A tryptophan lies among the helices of our target, a RiboL-PSP-HEPN domain-containing protein from Actinomycetes. It belongs to a site that mixes methionines and other oily side chains with several aspartates.

The target sequence is: MVEPRDPDGEQILQLLALHKYFLNADFLRDVFVRRIKRGQSPADTDPVTAMDDMIAMSLWYATVYVVIEGWRTANLADAELDVLLTDGHVDKLRRFRNQVFHYQSEYDNPKLLEFLGSDDADAHAATDWIKRTHAALGRAIQQAVEDLLPRR

Our 94-residue minibinder starts as: SDILEKLYELLKEAAQFFVDLINKDDDDDDEDDEEILKKKLKALNEKQEELIEELKEFHEEQGGGNEELADVAIKIIKIIFFIFKIKLFFYMDN

Structure prediction before any mutation:
């Protein structure tokens, strides 16, 4: 057995890259949430504002899937996140991300609605799942980075 | 076109309805957040149906025709109300 080569060094770099992608998702979520909290003024009765909110949400959701890809590639374990990532919403979010970042000539995009939900209960469940998954990703990634840094 | 102009009028009404809905005081503090959410979702769904019917009536008054544009206008109303429901989920959770 011979290779103390730096498997930890590769994992540290991989986790730092993953953490950078999570910061992208976290910034986009913060943009969307701030827009929601401002939406009670007369200026927010403009229909264009609703479309901007949809754009912010779509970019956030799609970027969450990119973070999920990186987490799976890092081959790490986290009890809460492992359960969340067995949920059927993961595959739907993958298809959602593909539709957000690939040009579509059709205005109507049913694959976006597949993740977002077609009735109120499904929409609420998808919203709860993405919120919990985002939070769990942030916690798990930060813990993994802290566990590998020079420290103890 | 007249259909698109009518659509913009209906979307402004929809947005004003949503602002009024999230600013409406709840008269009964005994209702929990889940009951309040269900009532607001029901109100949004009823308003969506009302506006879609108004668009359909306007389209008939114009003599019909251009069915693809009318169809797209209805889908746009549905998309706007969908985002209102998503915003409501986040608003009620904070």
């Amino acid at each position: 057995m011979v290779e103390p080569r730096d498997p930890d060094g590769e994992q540290i770099l991989q986790l730092l890259a993953l953490h950078k992608y999570f910061l992208n998702a976290d910034f986009l979520r913060d943009v969307f949430v701030r827009r929601i909290k401002r939406g009670q003024s007369p200026a927010d009765t403009d229909p264009v504002t609703a479309m901007d909110d949809m754009i912010a949400m779509s970019l956030w959701y799609a970027t969450v899937y990119v973070v999920i890809e990186g987490w799976r590639t890092a081959n790490l374990a986290d009890a809460e996140l492992d359960v969340l990532l067995t949920d059927g919403h993961v595959d739907k979010l993958r298809r959602f991300r593909n539709q957000v970042f690939h040009y579509q000539s059709e205005y109507d995009n049913p694959k976006l609605l597949e993740f977002l939900g077609s009735d109120d209960a499904d929409a609420h469940a998808a919203t709860d799942w993405i919120k919990r998954t985002h939070a769990a990703l942030g916690r798990a990634i930060q813990q993994a980075v802290e566990d590998l840094l020079p420290r103890r | 076109s007249d259909i698109l102009e009518k659509l913009y009028e209906l979307l402004k009404e929809a947005a004003q309805f949503f602002v009024d809905l999230i600013n409406k005081d709840d008269d009964d503090d005994d209702e929990d957040d889940e009951e309040i959410l269900k009532k607001k979702l029901k109100a949004l769904n009823e308003k969506q149906e009302e506006l879609i019917e108004e668009l359909k009536e306007f389209h008939e008054e114009q003599g019909g025709g251009n069915e693809e544009l009318a169809d797209v206008a209805i889908k746009i109303i549905k998309i706007i109300f969908f985002i209102f429901k998503i915003k409501l989920f986040f608003y009620m959770d904070n």

Every structure and binding outcome here is computed, not measured. The binder's third helix supplies most contacts, its first helix rests against the target around Thr45 and Pro47, and its second reaches the target's Asp120. Each round makes replacements in the parent sequence, the best binder so far, and is judged against it.

How do Glu34 to Ser and Phe89 to Tyr look for binding? Poor: predicted binding deteriorates. Position 34 has no lasting target contact either way. Tyr89 keeps the old ring's contacts with the target's Ala123, His124 and Thr127 and adds a hydrogen bond to the Asp120 backbone, so the contacts don't explain the loss.

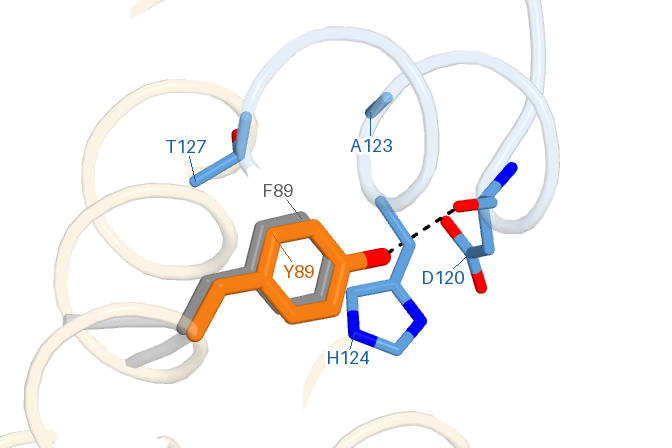
Phe89 to Tyr, with the old side chain gray, the new one orange, and target residues Asp120, Ala123, His124 and Thr127 blue. Here and below, any dashes link polar atoms that lie close in one sampled model; the text counts only contacts that most of the models share.

How do Phe84 to Tyr, Phe89 to Tyr and Phe90 to Leu change affinity? They are predicted to lower it sharply, and the binder can no longer be placed reliably. In the parent sequence, Phe90 nestles among the target's Phe32, Ile36, Trp60, Thr127 and Lys131. Leucine may underfill that pocket, though any of the replacements could contribute.

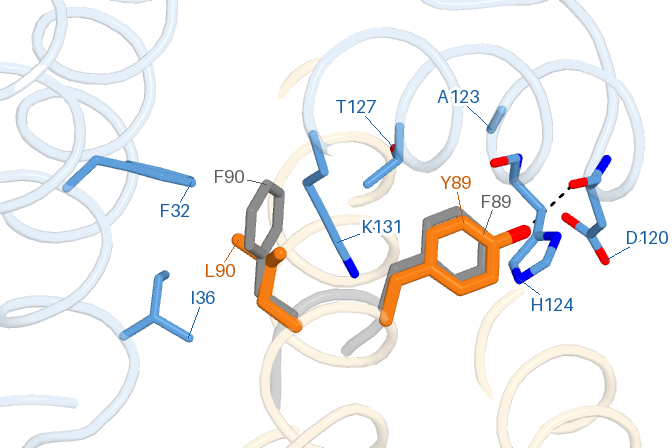
Phe90 to Leu and Phe89 to Tyr near the target's Phe32, Ile36, His124 and Thr127.

Would Tyr91 to Glu and Asn94 to His be a step backward? No, the prediction is more like standing still, and the parent sequence stays. Glu91 gives up the ring's packing against the target's Gln40 but still hydrogen-bonds to it. Neither residue at 94 holds a contact.

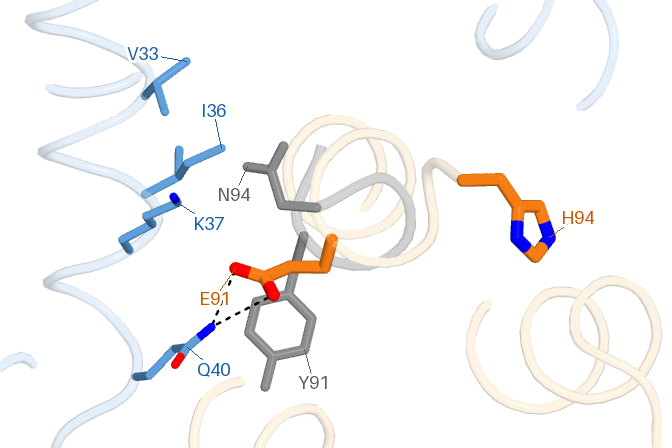
Tyr91 to Glu and Asn94 to His, with the target's Ile36 and Gln40.

What is the outlook for Leu41 to His and Lys87 to Glu? Very poor: modelled binding deteriorates badly, leaving no trustworthy docked arrangement. Leu41 only grazes the target's Asp120, but Lys87 lies against the target's Ile36 and forms a salt bridge with Asp53. Reversing that charge plausibly turns attraction into repulsion.

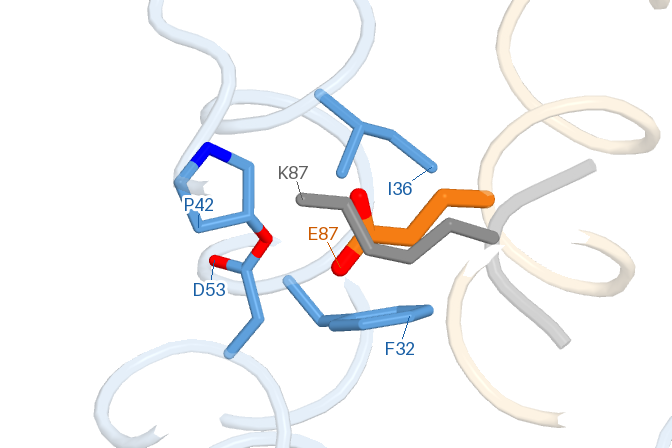
Lys87 to Glu beside the target's Ile36 and Asp53.

How do Gln16 to Ile and Phe82 to Leu change affinity? The prediction is that they raise it, and both enter the parent sequence. Ile16 settles against the target's Thr45, which glutamine only brushes. Leu82 keeps the target's Leu116 and lets go of Ala123, while the binder's Ile86 now reaches Leu116 too. A smaller side chain may let the helix seat better, but either replacement could be responsible.

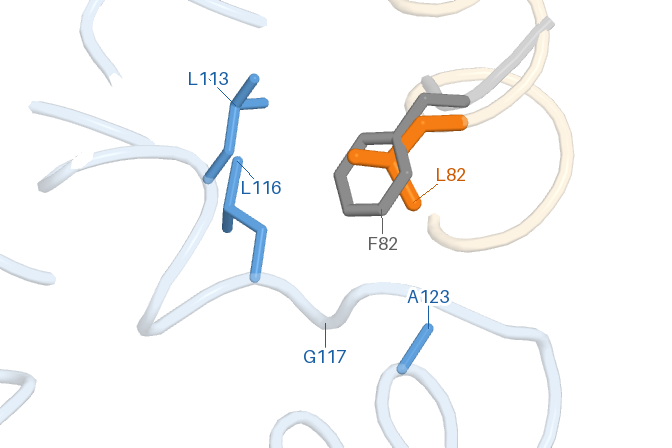
Phe82 to Leu near the target's Leu116 and Ala123.

Would Ile16 to Gln, Ile79 to Met and Leu82 to Ile set the binder back? No, computed binding holds level, and none is kept. Gln16 and Ile82 still meet the target's Thr45 and Leu116, respectively. Met79 retains the target's Met54 while trading Tyr107 for Asn109 and Leu113. These positions seem to allow some latitude.

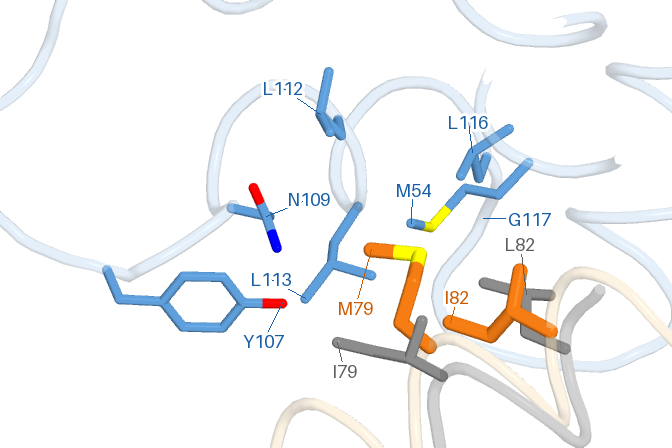
Ile79 to Met and Leu82 to Ile among the target's Met54, Tyr107, Leu113 and Leu116.

How do Leu37 to Phe, Leu41 to Glu and Tyr91 to Ala look? Unpromising, with weaker binding predicted. Phe37 and Glu41 both engage the target's His124, but Glu41 brings negative charge close to its Asp120. Ala91 scarcely reaches the target's Ile36, and the binder's Phe89 loses Ala123 and His124. Repulsion and lost packing may outweigh the gains.

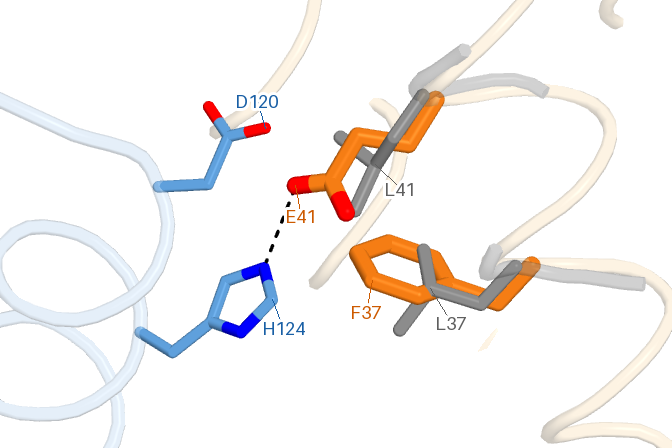
Leu41 to Glu and Leu37 to Phe, with the target's Asp120 and His124.

What do Tyr8 to Trp, Ala15 to Gln and Glu68 to Lys do to affinity? They are expected to raise it, and all three are carried forward. Trp8 covers the target's Val48 as well as Pro47. Gln15 keeps alanine's contact with the target's Thr45, adds Asp46 and hydrogen-bonds to the Asp44 backbone. Position 68 stays off the interface, so a broader grip by the first helix is the likeliest explanation.

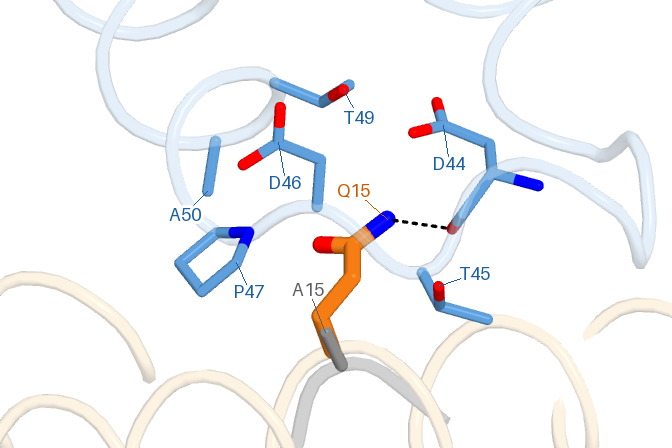
Ala15 to Gln along the target's Asp44, Thr45, Asp46 and Pro47.

Would Lys85 to Arg and Asp93 to Trp be a step backward? Yes, modelled binding worsens. Arg85 preserves the salt bridge to the target's Asp120. Trp93, however, gives up one to the target's Lys131 and leans on His124 instead, apparently a poor exchange.

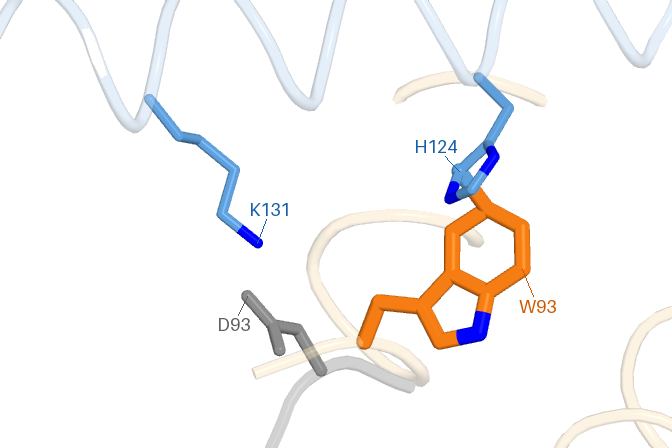
Asp93 to Trp, with the target's His124 and Lys131.

How do Ile80 to Val, Phe81 to Leu and Ile83 to Leu look for binding? Unremarkable: the prediction is about unchanged, so the parent sequence stands. Val80 draws back from the target's Ala50, while Leu83 keeps Met54 and swaps Met57 for Ala50 and Asp53. Position 81 makes no sustained contact. Modest hydrophobic swaps appear tolerable here.

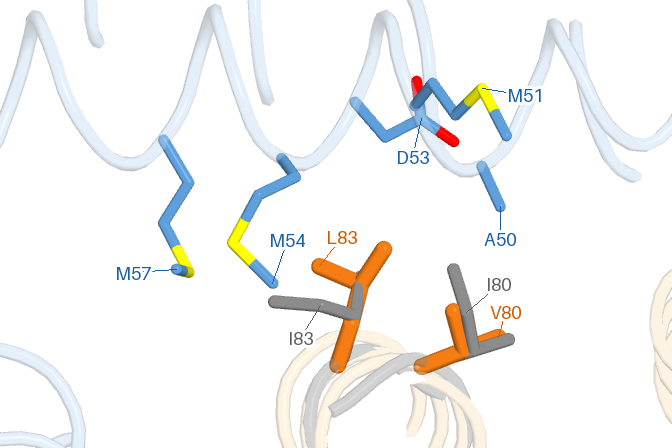
Ile83 to Leu and Ile80 to Val facing the target's Ala50, Asp53, Met54 and Met57.

How do Leu37 to Glu, Ile83 to Trp and Asp93 to Ser change affinity? They lower the computed affinity. Glu37 hydrogen-bonds to the target's His124, and Trp83 adds the target's Leu116 to both methionines. But the salt bridge to the target's Lys131 becomes a hydrogen bond, and the binder's Phe90 slips off Ile36. The lost charge or tryptophan's bulk could be responsible.

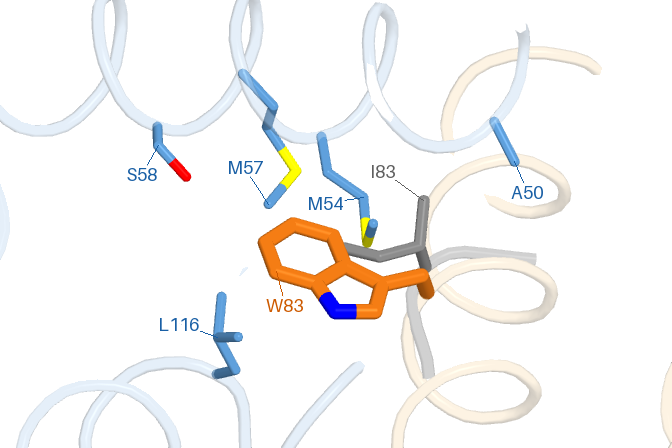
Ile83 to Trp among the target's Met54, Met57 and Leu116.

Would Leu82 to Met and Phe90 to Gly cost the binder ground? Yes, predicted binding weakens. Met82 keeps the target's Leu116 and adds Ala123, but glycine has no side chain to offer the pocket around the target's Trp60. Emptying that pocket is the probable cause.

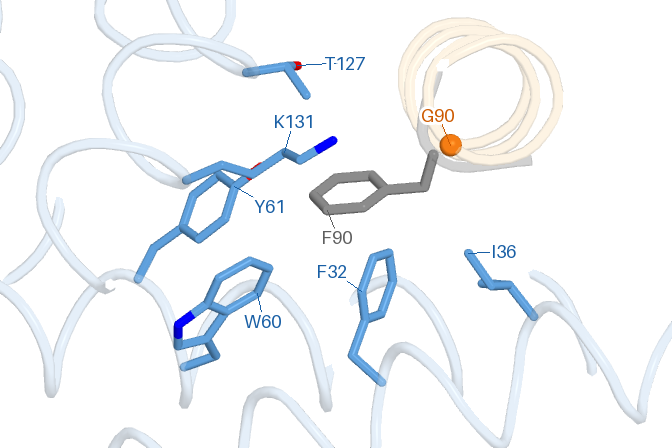
Phe90 to Gly, with the target's Phe32, Ile36, Trp60, Thr127 and Lys131.

What is the outlook for Leu11 to Lys and Lys12 to Arg? Neutral, with modelled binding much the same, so neither is adopted. Both positions still rest on the target's Pro47, presumably because these long charged side chains also offer hydrocarbon surface.

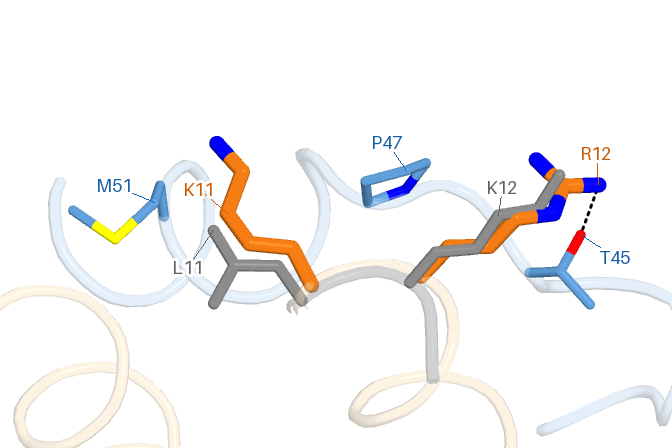
Leu11 to Lys and Lys12 to Arg around the target's Pro47.

How do Gln15 to Asp and Leu41 to Ala change affinity? A large drop is predicted. Asp15 still touches the target's Thr45, but its backbone hydrogen bond partner shifts from Asp44 to Asp46. An acid beside those two aspartates is probably unwelcome. Ala41 also loses most of leucine's contact with the target's Asp120, which may add to the cost.

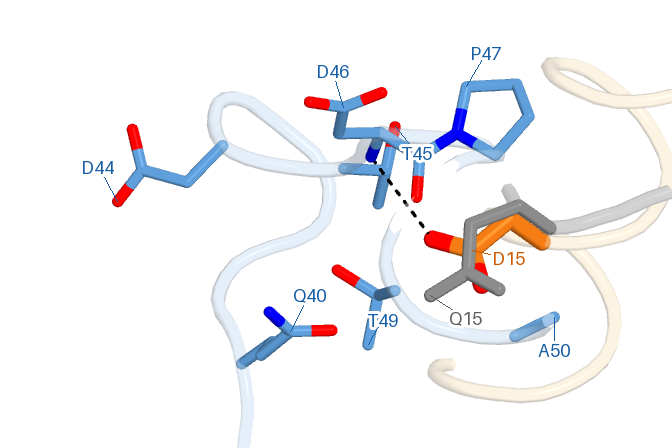
Gln15 to Asp beside the target's Asp44, Thr45 and Asp46.

Would Asn23 to Gly and Phe89 to Ile be a step backward? Yes, binding is expected to worsen. Gly23 loses a hydrogen bond to the backbone of the target's Gln40 and may loosen its own helix. Ile89 still meets the target's Ala123, His124 and Thr127, though perhaps less snugly than a flat ring.

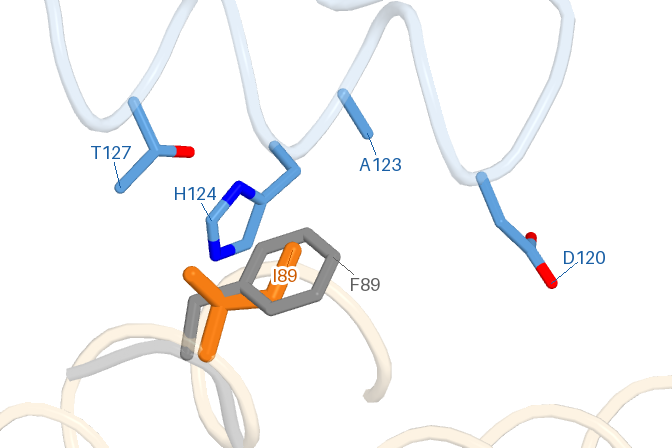
Phe89 to Ile against the target's Ala123, His124 and Thr127.

The best design overall carries Trp8, Gln15, Ile16, Lys68 and Leu82, and is predicted to bind far better than the start, with a confidently modelled interface.

Its sequence is: SDILEKLWELLKEAQIFFVDLINKDDDDDDEDDEEILKKKLKALNEKQEELIEELKEFHEEQGGGNEKLADVAIKIIKIIFLIFKIKLFFYMDN

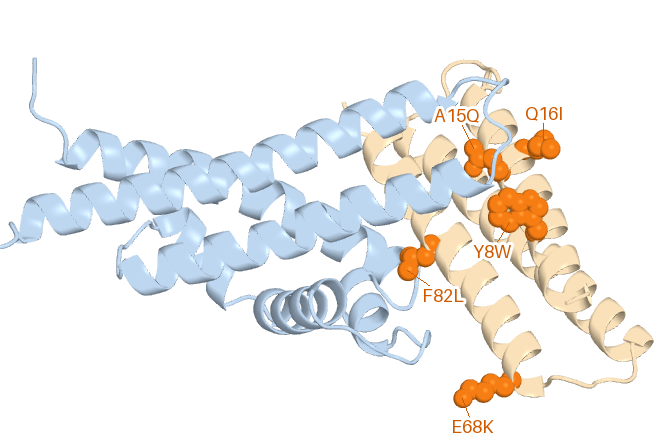
The final complex, with the target pale blue, the binder pale orange and side chains that differ from the start as orange spheres.

So what does this target want? Because replacements come in groups, lessons about single positions are inferences. The predictions favor a hydrophobic third helix, with Phe90 in the target's Trp60 pocket, Phe89 beside it, and medium-sized oily side chains at 79, 82, 83 and 86 against the target's Met54, Met57 and Leu116. Around that core they favor matched charges: the binder's Lys75, Lys85, Lys87 and Asp93 pair with the target's Asp108, Asp120, Asp53 and Lys131, respectively.

On the first helix, the predictions favor a broad aromatic at 8 and neutral amides at 15 and 23 that reach the target's backbone. They argue against acids at 15, 41 or 87, all close to target aspartates, and against shrinking Phe90, swapping Phe89 for tyrosine or isoleucine, or removing the charge from Asp93.